User: The target is an ESX-1 secretion-associated protein from Segniliparus: MQPAEVRRIGSELQGDGNQVGRIETDVITAGNLLVSALSGTPAASSAQGFATGTAQLGESMNKYHDYLVAFGQSLISAAASYEKIDEHHGRAFASVENKIDQADAPFRGFQG

The starting design is an 82-residue minibinder: MDKFSKKRLKKLKNPRKILDGLVAFVDALFKLVKEFFEEAEDDDDYDDDAEEYFDEIFDAFDELRDDFKKVKKRLKKFLKIS

Where does it sit?

Reply: Its two helices lie along a largely hydrophobic helical surface. Helix 1 runs past target F71, Y67, Y64, L57 and F50. Helix 2 returns past target L34, V27, I23 and I9, with binder R74 forming salt bridges to target E12 and D16. All structures and outcomes here are predictions, with no measurements behind them.

User: True or false: relative to the starting design, L32M would favor binding.

Reply: False; predicted binding is about the same. In helix 1, L32 only grazes target F50, while methionine rests against it. Binder F36 and A50 also pick up target A43 and L38, respectively, but the extra packing brings no clear benefit. The starting design remains the current lead.

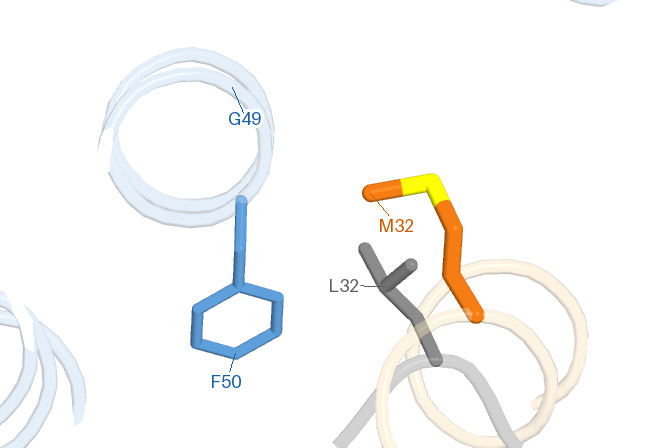
L32M beside target G49 and F50, with the old side chain gray, the new one orange and target residues blue. The close-ups each come from a single predicted structure, whose polar contacts are dashed; the text follows the consensus of the predictions, so the two can differ.

User: Does the D2L and F25L mutant weaken or strengthen the association?

Reply: It is predicted to do neither, so neither change is kept. Binder position 2, in a loop, has no lasting target contact either way. In helix 1, leucine gives up the packing of F25 against target Q56 and L57, suggesting that this ring is dispensable.

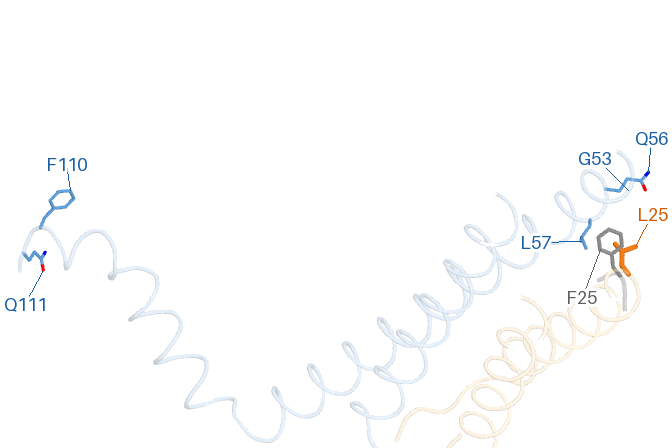
F25L near target G53, Q56 and L57.

User: How do P15F and F54Q together affect affinity?

Reply: They lower predicted affinity and are dropped. In helix 1, P15 touches target Y67, and phenylalanine adds target Y64 and L68. In helix 2, glutamine loses the hold F54 has on target L34. That loss may outweigh the gain, but neither change is tested alone.

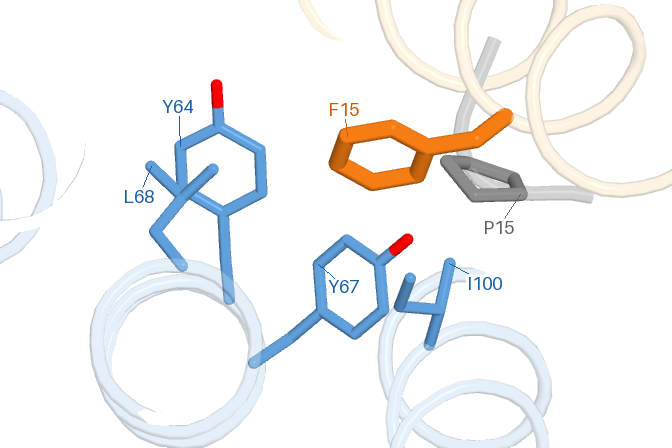
P15F among target Y64, Y67 and L68.

User: I'm thinking about Y53E. Is it worth it?

Reply: Probably not; binding is predicted to fall sharply. Y53 in helix 2 covers target L33, L34 and A37, and with glutamate the binder cannot be placed reliably. A charged side chain is probably a poor substitute for a ring on this hydrophobic patch.

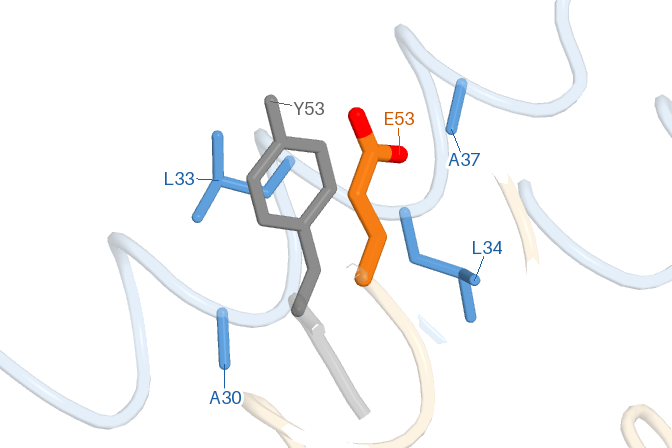
Y53E with target L33, L34 and A37.

User: True or false: A50D with L75A would favor binding over the current lead.

Reply: False; the pair is expected to strongly disfavor it. In helix 2, A50 skims target L34 and A37, and binder L75 meets target F71. The mutant has no dependable modelled position. A charge beside nonpolar residues, the loss of leucine's bulk, or both could be responsible.

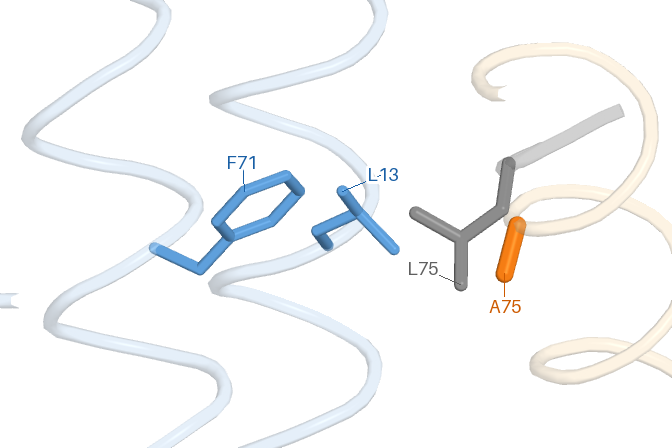
L75A near target L13 and F71, with the mutant laid onto the earlier design's pose.

User: Does P15L weaken or strengthen the association?

Reply: It strengthens the predicted association, and this mutant becomes the current lead. Where proline touches only target Y67, leucine nestles among target Y64, Y67 and F71. The backbone of binder K11 also gains a hydrogen bond to target Y67. Leucine plausibly fills this aromatic cluster better, and it restores the backbone NH that proline lacks.

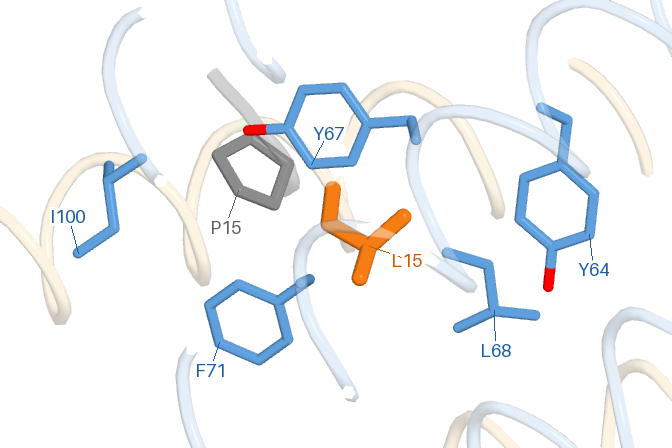
P15L among target Y64, Y67 and F71.

User: How does I57Y affect affinity?

Reply: It raises predicted affinity and joins P15L in the current lead. In helix 2, I57 contacts target A30 and F50. Tyrosine lies over target A30 and G31 and hydrogen bonds to target T54. The small alanine and glycine likely leave room for a flat ring whose hydroxyl can reach a polar partner.

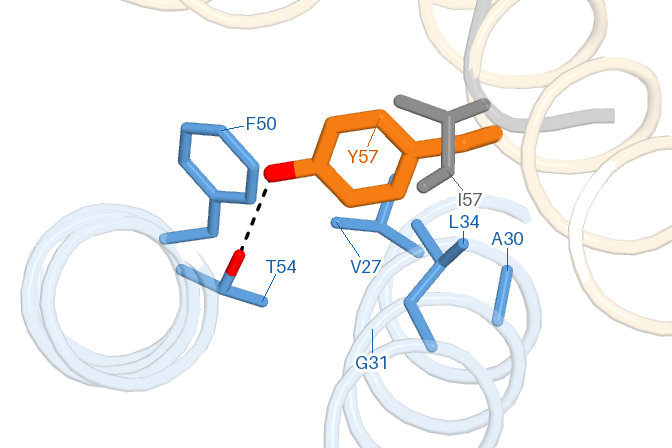
I57Y with target A30, G31, F50 and T54.

User: Would F25Y with L64Y be worthwhile?

Reply: Probably not; a large drop in binding is predicted. Binder Y25 keeps the old ring's packing and adds hydrogen bonds to target Q56 and the G53 backbone. In helix 2, L64Y retains target I23 and M61 and adds target V20 and Y64. However, binder K11, L15 and I18 each lose a contact around the aromatic cluster. The added bulk may unsettle the fit, though the two effects cannot be separated.

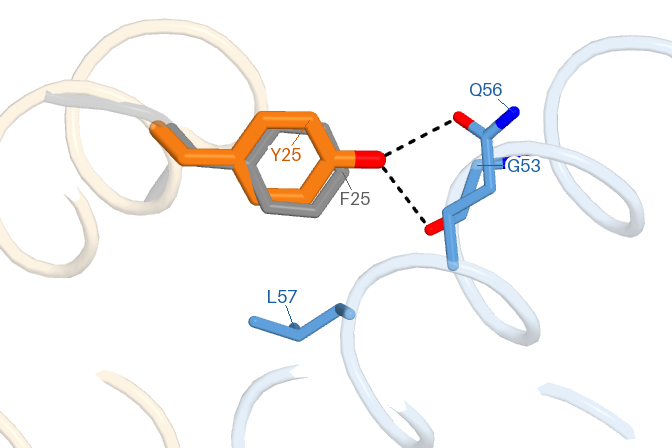
F25Y beside target G53, Q56 and L57.

User: True or false: D67P would favor binding.

Reply: False; it is predicted to disfavor binding. Binder D67 touches target D16 and Q19, placing two negative charges close together. Proline removes that pairing and meets target Q19, V20 and I23, but binder I18, F61 and L75 each lose a contact. Proline probably distorts helix 2, costing more than the charge relief gains.

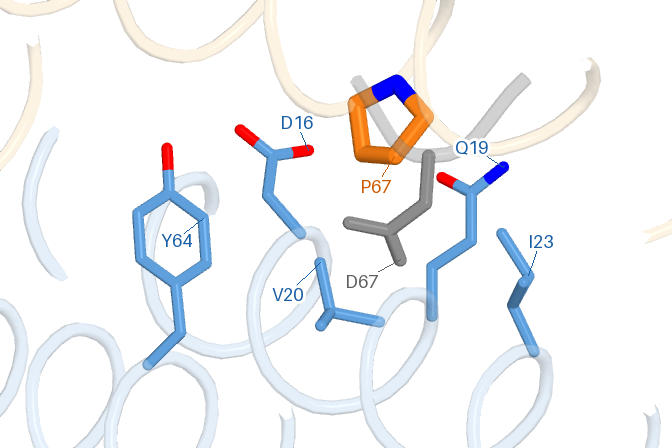
D67P near target D16, Q19, V20 and I23.

User: Does A60M with D67Y weaken or strengthen the association?

Reply: It greatly weakens the modelled association. In helix 2, A60M trades target V27 for D26. D67Y removes the like charge, hydrogen bonds to the backbone of target D16 and adds target V20 and I23. Meanwhile binder F61 loses target V27 and L57. The larger residues may disrupt neighboring packing, but neither can be singled out.

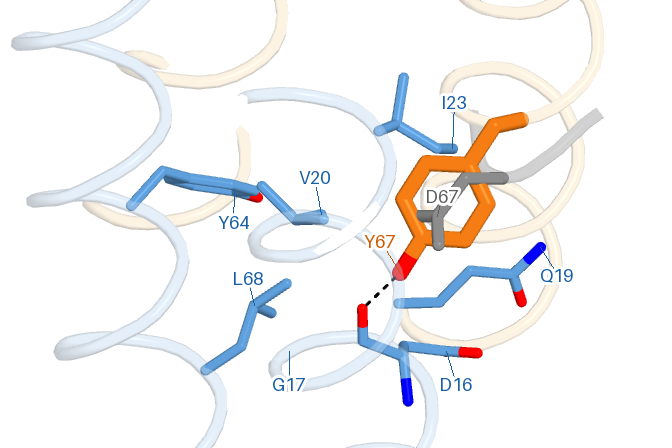
D67Y with target D16, Q19, V20 and I23.

User: What do R8L and F25Q do to affinity?

Reply: Together they raise predicted affinity, and both enter the current lead. In helix 1, R8 hydrogen bonds to target S74 and touches target L75. Leucine packs against both, while binder K11 takes over the hydrogen bond. Binder Q25 keeps the old ring's contact with target L57 and hydrogen bonds to target S60 and the Q56 backbone. Each seems suited to its surroundings, but the credit belongs to the pair.

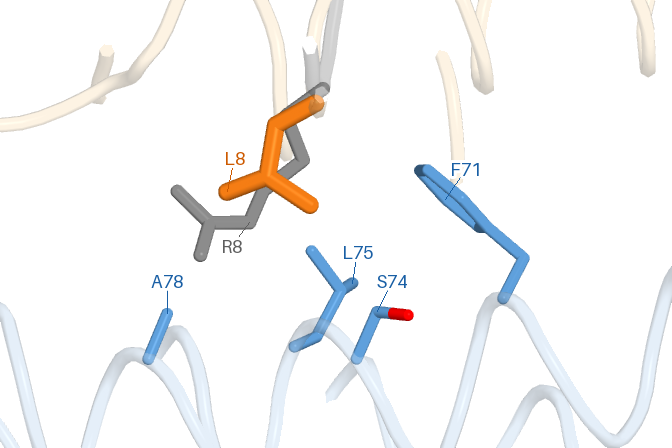
R8L beside target F71, S74, L75 and A78.

User: I'm considering L22A with V71Y. Is that worth it?

Reply: Probably not; computed binding falls steeply. In helix 1, L22 spans target S60, M61 and Y64, of which alanine keeps only Y64. In helix 2, V71 touches target L13, D16 and L68, while tyrosine holds only D16, bonding to its backbone. The whole binder shifts, perhaps because one change leaves a gap and the other crowds its site.

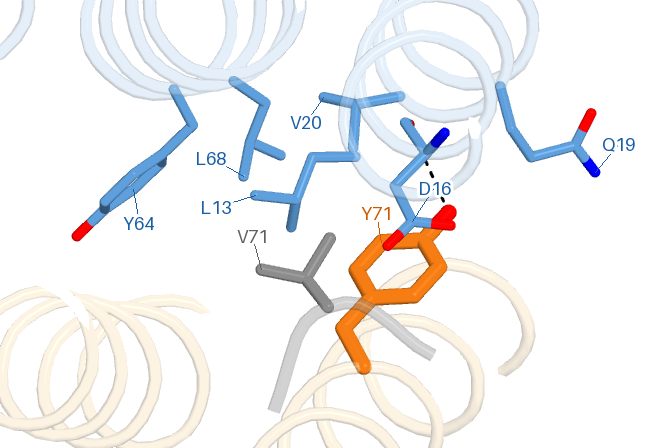
V71Y near target L13, D16 and L68.

User: True or false: S5E would favor binding.

Reply: False; predicted binding is much weaker. Binder S5, in a loop, has no stable target contact, whereas glutamate touches target M1 and hydrogen bonds to its backbone. Binder L8 and K11 both lose target S74, and binder L75 loses target F71. The new attachment may draw this end away from more useful contacts.

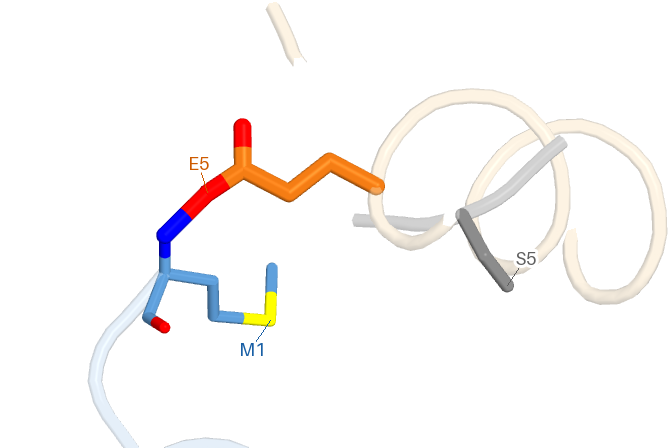
S5E beside target M1, with the old binder laid onto the new pose.

User: Does D45Q weaken or strengthen the association?

Reply: Neither, by prediction, so the current lead stands. D45 sits in the loop between the binder's helices without a regular target partner. Glutamine reaches target P42, but this peripheral contact apparently adds little.

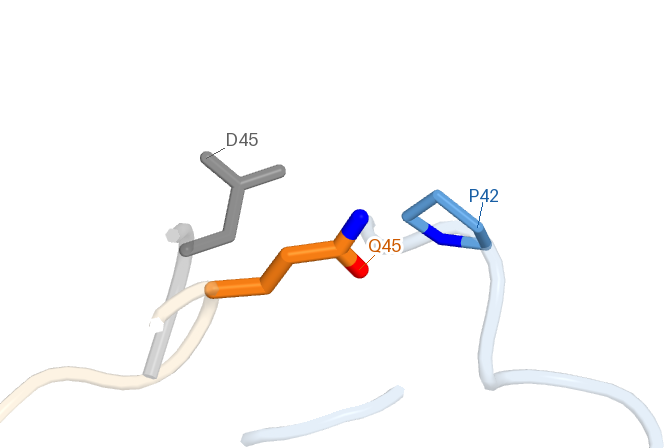
D45Q beside target P42.

User: How does F68L affect affinity?

Reply: It lowers predicted affinity sharply. Both side chains reach from helix 2 to target Y64. Elsewhere, binder L64 loses target I23 and binder D67 gains target Q19. These small differences hardly explain so large a fall; the ring may fill space that leucine cannot.

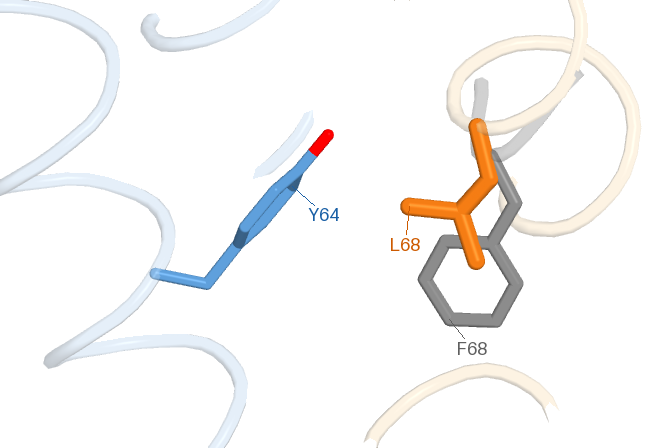
F68L against target Y64.

User: Is K11Q with I18E worth making?

Reply: Probably not; binding is expected to fall. In helix 1, K11Q keeps target F71 and S74 but loses the backbone hydrogen bond to target Y67. I18E keeps target Y67 but exchanges packing against target Y64 for a salt bridge to target K63. That bridge may not repay the lost contacts, though either change could be at fault.

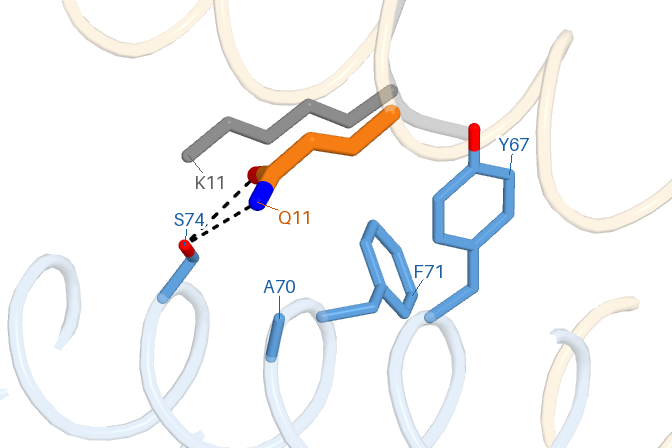
K11Q with target Y67, F71 and S74.

User: True or false: Y53H would favor binding.

Reply: False; predicted binding declines. Histidine retains tyrosine's contacts with target L33 and L34 but no longer reaches A37. Together with Y53E, this suggests that the patch prefers a large, mostly nonpolar ring.

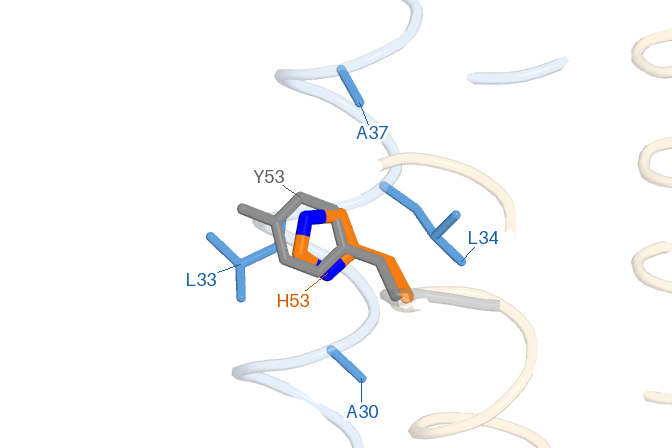
Y53H beside target L33, L34 and A37.

User: Does F61T weaken or strengthen the association?

Reply: It is predicted to weaken it. F61 in helix 2 bridges target V27 and L57, while threonine only brushes V27. The small polar side chain probably leaves this hydrophobic space underfilled.

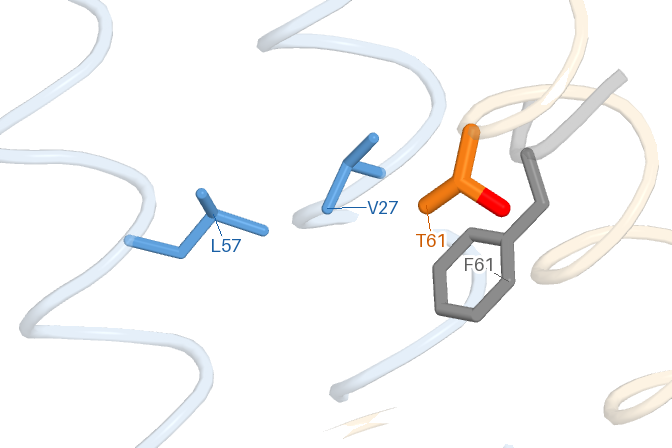
F61T with target V27 and L57.

User: Which design is best overall?

Reply: The one carrying R8L, P15L, F25Q and I57Y, which has a confidently modelled interface and is predicted to bind far better than the start: MDKFSKKLLKKLKNLRKILDGLVAQVDALFKLVKEFFEEAEDDDDYDDDAEEYFDEYFDAFDELRDDFKKVKKRLKKFLKIS

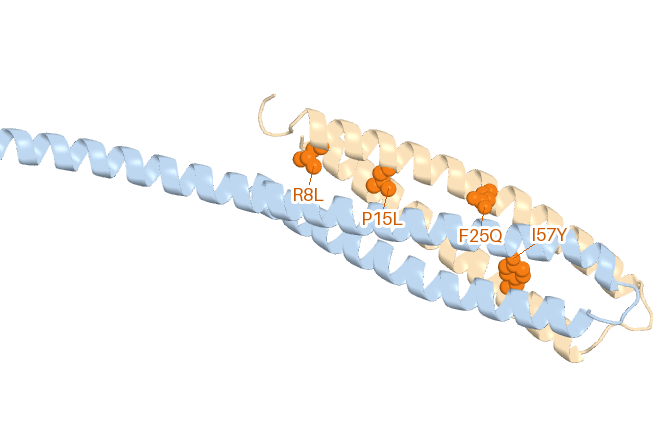
The final complex, with the target pale blue, the binder pale orange and side chains that differ from the start as orange spheres.

User: What does this target want from a binder?

Reply: The predictions favor well-fitted hydrophobic packing along both helices. On helix 1, that means leucine at 15 among target Y64, Y67 and F71. Leucine at 8, against target S74 and L75, is favored jointly with glutamine at 25, which hydrogen bonds to target Q56 and S60.

On helix 2, they favor large rings: Y53 over target L33, L34 and A37, Y57 reaching target T54, F61 between target V27 and L57, and F68 against target Y64. Binder I18, L22, F54, L64, V71 and L75 also look worth keeping, though that evidence comes from paired changes.

The predictions argue against shrinking those rings, or placing a charge at binder position 53, proline at 67 or glutamate at 5. Extra contacts alone are a poor guide, since several mutants gain them locally, lose others elsewhere and are predicted to bind more weakly.